# Designing a nanobody against a Hyphomicrobium pyridoxamine 5'-phosphate oxidase family protein

Target sequence: MEEALRAKILDLLSSQHLMTLATIRPDGYPQATTVNYINDGLTVYFATDAASQKVANITLNNKVSIAITSQTEDFYRLSGLSMSGVARRILEKHIADEIVLRLFSTLPQSKRYVPHDPERLAVYLITPVAMALVDYASGFGKRCLVEL

Starting nanobody, numbered sequentially along the chain: QVQLVESGGGLVQAGGSLRLSCAVSGRTRFLQMMGWFRQAPGKEREFVAGILVGSGRTYVADSAKGRFTISRDNAKNSVYLQMDSLKPEDTALYYCAAGFSGRSSSISDPEYYEYWGQGTQVTVSS

Every structure and change in binding described here is predicted by computation, not measured.

## CDR contacts around target residues 14–17 and 38–45

Step 1. Would the binder bind better or worse after M34V and R103L?

Result: Better, by prediction, and this variant becomes the incumbent, the best design so far. Neither Met34 nor Val34, in CDR1, makes steady contact with the target. In CDR3, Arg103 lay against target Ser15 and Gln16 and hydrogen-bonded to the Gln16 backbone, whereas Leu103 only grazes that stretch. The backbone of binder Gly102 gains a hydrogen bond to target His17, while binder Gln32 loses one to target Asn39. These contacts do not clearly explain the gain, and neither substitution can take the credit alone.

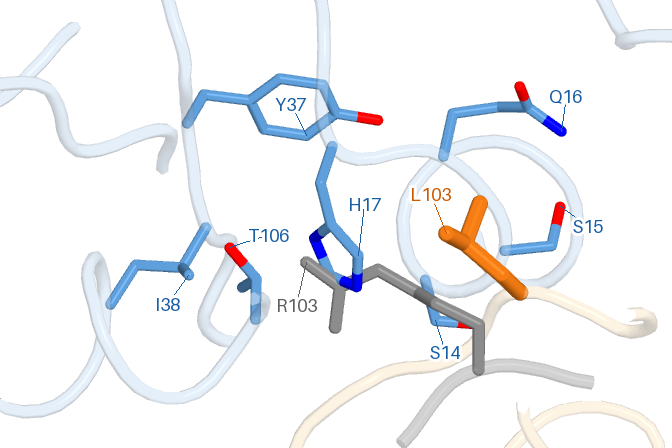
R103L beside target Ser15, Gln16 and His17, with the old side chain gray, the new one orange and target residues blue. Each close-up shows one of several predicted models, with close polar atoms joined by dashes; the text goes by what most predictions agree on, which may be fewer bonds.

Step 2. Can I order F30I without worrying about losing binding?

Result: No, predicted binding drops sharply. Phe30 in CDR1 nestles among target Ile38, Asn39, Asp40 and Tyr45 on the strands and Ile99 and Arg102 on a helix. With Ile30, the binder cannot be placed reliably. A smaller, branched side chain probably cannot fill the space occupied by the flat ring.

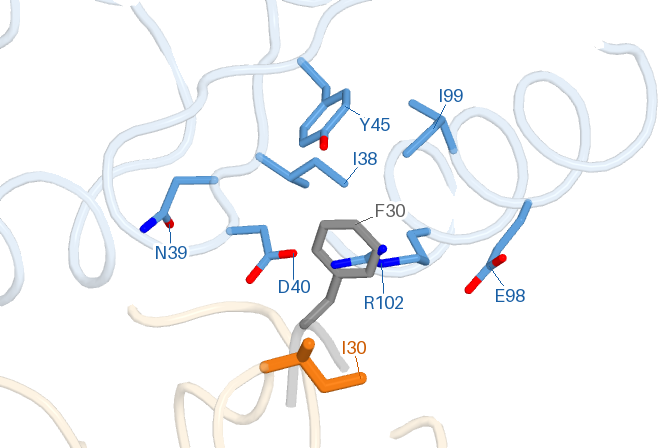
F30I among target Ile38, Asp40, Tyr45, Ile99 and Arg102.

Step 3. Do R29Q and G54Y leave binding unchanged?

Result: No, predicted binding goes up, and both substitutions join the incumbent. In CDR1, Arg29 formed a salt bridge with target Asp40 and a hydrogen bond to Tyr45; neutral Gln29 rests against Asp40 and hydrogen-bonds to it. In CDR2, Gly54 only brushed target Ser14, while Tyr54 covers Leu10, Asp40 and Gly41 and also hydrogen-bonds to Asp40. The added surface is a plausible source of the gain, though this step does not separate the substitutions.

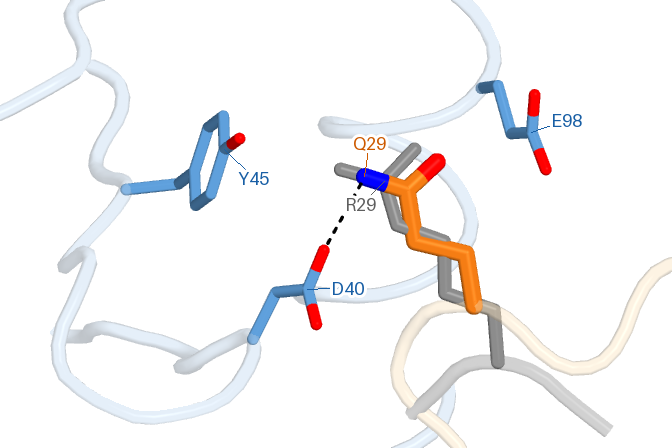
R29Q beside target Asp40 and Tyr45.

## CDR3 and the target surface near Ser105

Step 4. How do L103R and E114Y together rate for affinity: positive, negative or null?

Result: Strongly negative, most likely. Binder Leu103 sat against target His17, while Glu114 in CDR3 formed salt bridges with target Arg102 and Arg112 and a hydrogen bond to Ser105. The variant has no dependable binding pose. Removing an acid that faces arginines could be costly, but either substitution might be responsible.

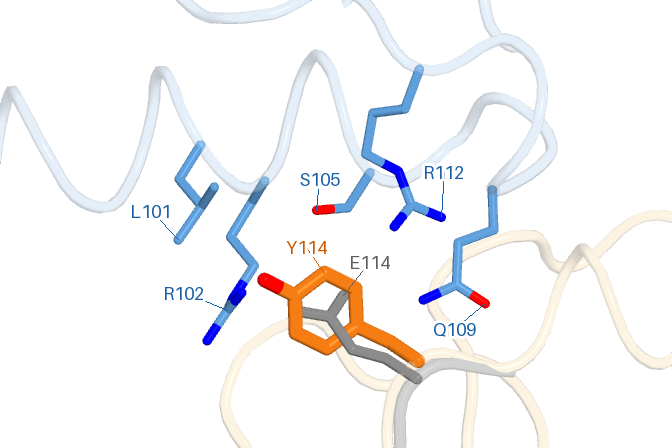
E114Y near target Arg102, Ser105 and Arg112.

Step 5. Before I put F100E and S101L on the order sheet, do they hurt binding to the target?

Result: Yes, predicted binding suffers badly. In CDR3, Phe100 leaned on target Arg102 and Ser105, and Ser101 on Thr106. No convincing arrangement emerges for the variant. Glutamate might seem a natural partner for arginine, but it gives up the ring's broad face, and leucine may crowd the helix. Their effects cannot be separated.

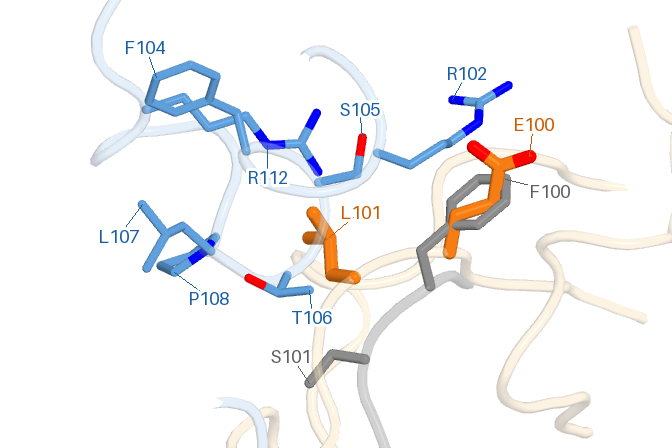
F100E and S101L, laid onto the earlier design's pose, near target Arg102, Ser105 and Thr106.

Step 6. Would the binder bind better or worse after E114Y alone?

Result: Much worse, the prediction suggests. The binder's placement again becomes uncertain, so this substitution is enough to account for step 4. Tyrosine cannot reproduce the salt bridges of Glu114 with target Arg102 and Arg112, and its bulk may also disturb how CDR3 settles.

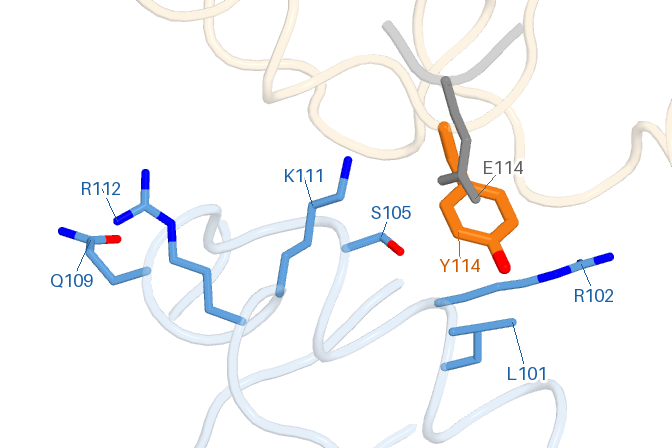
E114Y beside target Arg102, Ser105 and Arg112.

## The surface around target Asp40

Step 7. Can I order Y54R with L103S without worrying about losing binding?

Result: No, binding is expected to fall steeply. The variant gives up binder Tyr54, against target Leu10, Asp40 and Gly41, and Leu103, against target His17, and finds no reliable pose. Arginine could in principle pair with Asp40 but may cover Leu10 poorly, while serine offers little packing surface. Either could be the cause.

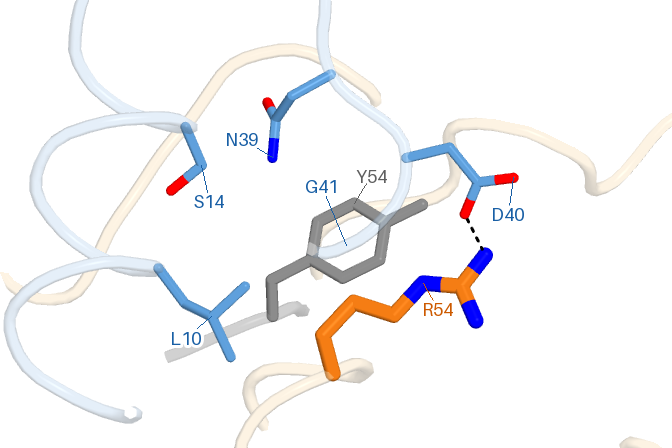
Y54R near target Leu10, Asp40 and Gly41.

Step 8. Does F30Y leave binding unchanged?

Result: No, computed binding goes far down, and the pose is unresolved. Tyrosine adds only a hydroxyl to binder Phe30, but the space among target Ile38, Tyr45 and Ile99 may have neither room nor a partner for it. Together with F30I, this suggests a close fit to phenylalanine.

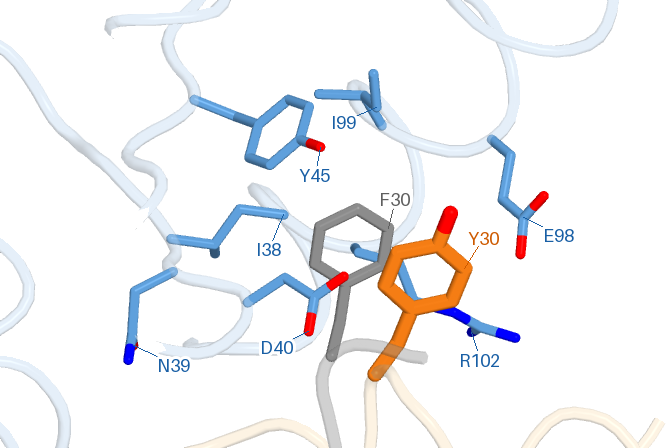
F30Y, laid onto the earlier design's pose, among target Ile38, Tyr45, Ile99 and Arg102.

Step 9. Is Y54H positive, negative or null for affinity?

Result: Negative, most likely. Binder His54 touches target Ser14 instead of Leu10, Asp40 and Gly41, and the hydrogen bond to Asp40 disappears. Neighboring binder Ser55 also loses its hold on target Leu10 and Asp11. The smaller ring seems unable to span the gap from helix to strand.

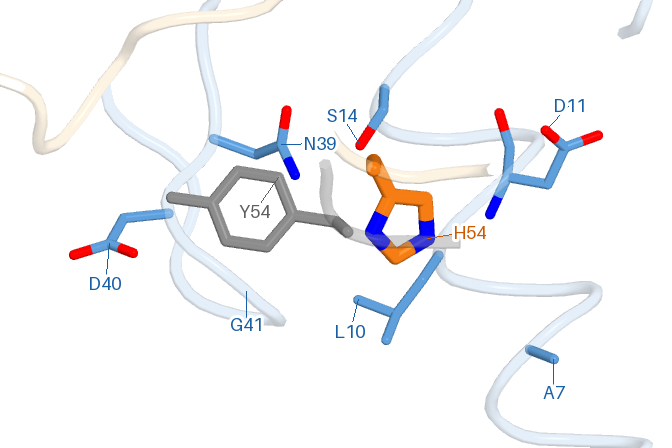
Y54H near target Leu10, Ser14, Asp40 and Gly41.

Step 10. Before Y54L goes on the order sheet, does it hurt binding?

Result: Yes, modelled binding suffers severely, with no trustworthy placement of the binder. Leucine could offer a nonpolar surface to target Leu10, but it lacks both the flat ring and a hydrogen-bond donor for Asp40. Hydrophobicity alone is apparently insufficient at binder position 54.

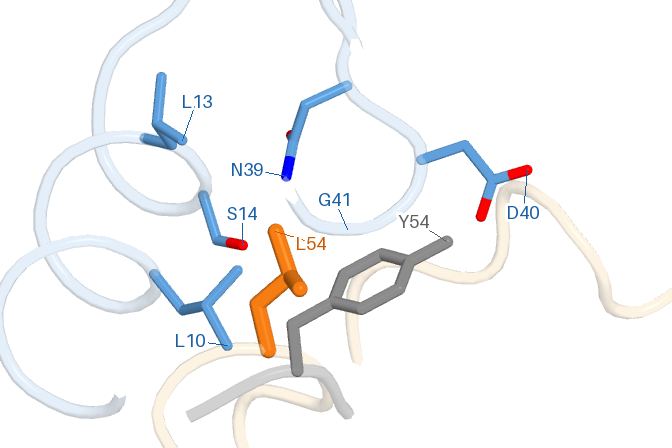
Y54L, laid onto the earlier design's pose, near target Leu10, Asp40 and Gly41.

## CDR3 and the target loops at Gln16 and Tyr37

Step 11. Would the binder bind better or worse after G102K?

Result: Far worse, according to the prediction. Binder Gly102 used its backbone to hydrogen-bond with target His17 and the backbone of Ser14. Lys102 instead bonds to Asn39 and the backbones of Leu13 and Gln16, and lies against Ser14 and Ile38. Binder Gln32 loses contacts with target Ser14 and Asn39. The new contacts look attractive, but glycine may permit a close approach or loop shape that a long side chain prevents.

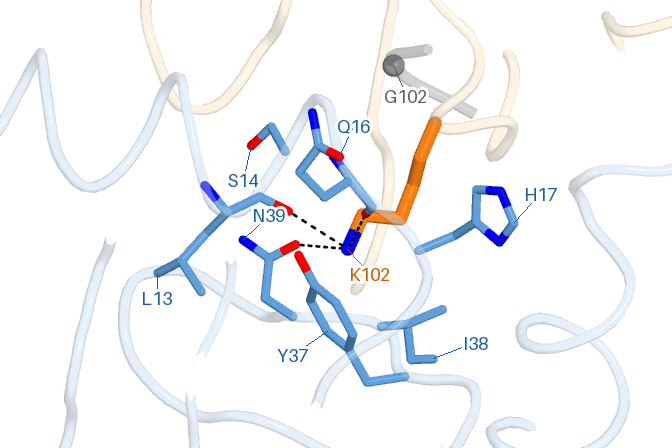
G102K among target Leu13, Ser14, Gln16, Ile38 and Asn39.

Step 12. Can I order G102R without worrying about losing binding?

Result: No, a large drop is predicted. The binder's new arginine hydrogen-bonds to the target backbone at Leu13, Gln16 and Tyr37 and to the Tyr37 and Asn39 side chains, and presses against Ile38. As with lysine, the Gly102 backbone bonds vanish and binder Gln32 loses contacts. A rich set of contacts need not mean a better design.

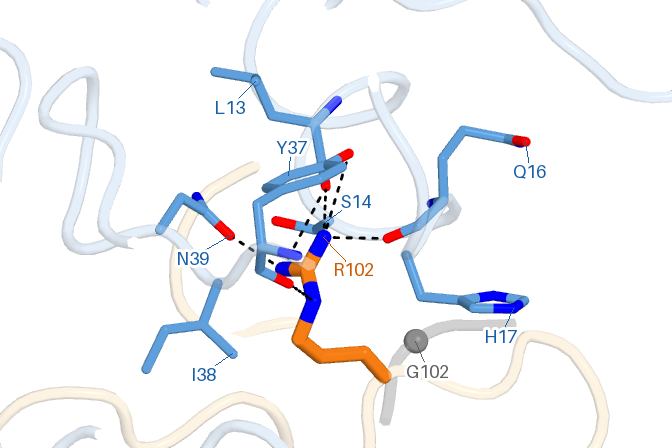
G102R among target Leu13, Gln16, Tyr37, Ile38 and Asn39.

Step 13. Does L103R on its own leave binding unchanged?

Result: No, predicted binding rises, and Arg103 returns to the incumbent. Where Leu103 touched target His17, Arg103 lies along Ser14, Gln16 and His17 and hydrogen-bonds to the backbones of Gln16 and Tyr37. Binder Ser104 gains a backbone-to-backbone bond with target Ser14. Arginine's long, bond-donating side chain seems to suit these loops when it reaches from position 103.

Binder Gln32 loses contacts here too, so that loss alone is unlikely to explain steps 11 and 12. The result also hints that M34V drove the gain in step 1, although the surrounding sequence has since changed.

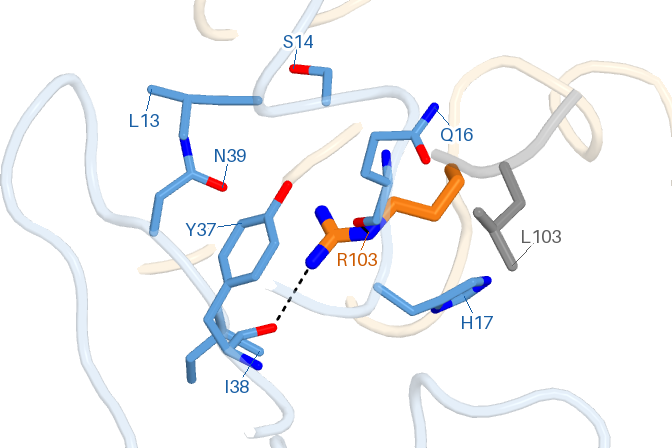
L103R against target Ser14, Gln16, His17 and Tyr37.

## Contacts near target Leu10, Asp40 and Ser105

Step 14. How do Y54W and S101A rate for affinity: positive, negative or null?

Result: Strongly negative, by prediction, with no well-defined pose. Tryptophan is bulkier than binder Tyr54 and lacks its hydroxyl, so it may fit poorly between target Leu10 and Asp40. Alanine removes the hydroxyl of binder Ser101, which rested on target Ser105. The loss cannot be assigned to either alone.

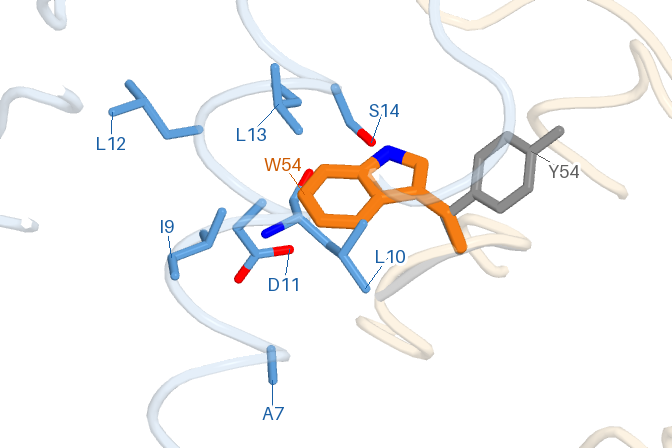
Y54W, laid onto the earlier design's pose, near target Ala7, Leu10, Asp11 and Ser14.

Step 15. Before I put Q29R and E114Y on the order sheet, do they hurt binding?

Result: Yes, predicted binding suffers heavily. Binder Arg29 trades the Gln29 contacts with target Asp40 for a salt bridge to it and a hydrogen bond to Tyr45. Binder Glu114 has no steady contact in this incumbent, whereas Tyr114 lies against target Ser105, Gln109 and Arg112 and bonds to the Leu107 backbone. The pose shifts, and binder Tyr54 loses Asp40.

E114Y is a suspect after step 6, but Q29R may contribute. Since Glu114 has no steady salt bridges to lose here, tyrosine may do harm by disturbing the binder's position.

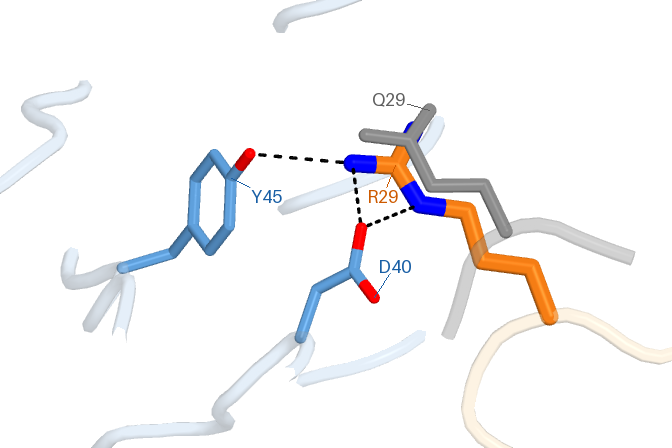
Q29R beside target Asp40 and Tyr45.

## What the target wants from a binder

The best design overall is the incumbent from step 13. It carries R29Q, M34V and G54Y and is predicted to bind far better than the starting nanobody, with a confidently modelled interface.

Its sequence: QVQLVESGGGLVQAGGSLRLSCAVSGRTQFLQMVGWFRQAPGKEREFVAGILVYSGRTYVADSAKGRFTISRDNAKNSVYLQMDSLKPEDTALYYCAAGFSGRSSSISDPEYYEYWGQGTQVTVSS

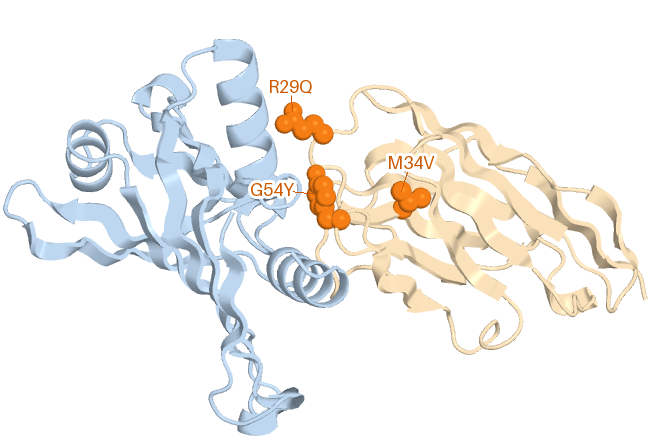
The whole final complex, with the target pale blue, the binder pale orange and side chains that differ from the start as orange spheres.

The predictions favor two aromatic anchors on the binder. Phe30 fills the space between the target's strands and the helix bearing Ile99 and Arg102. Tyr54 spans target Leu10 and Asp40, supplying both a ring and a hydrogen bond. In CDR3, they favor glycine at 102 followed by arginine at 103, which can reach the target backbone at Gln16 and Tyr37.

Around this core, binder Arg27 pairs with target Glu98, Gln29 bonds to Asp40, and Ser55 and Arg57 meet Asp11. Binder Phe100 and Ser101 rest on target Arg102 and Ser105. Gln29, Val34, Phe100 and Ser101 are worth keeping, though none is tested in isolation.

In the binder, the predictions argue against isoleucine or tyrosine at 30, histidine or leucine at 54, long basic side chains at 102 and tyrosine at 114. Arginine and tryptophan at 54 also fare badly, but are seen only alongside other substitutions. Throughout, a close fit that preserves the pose appears to matter more than extra contacts.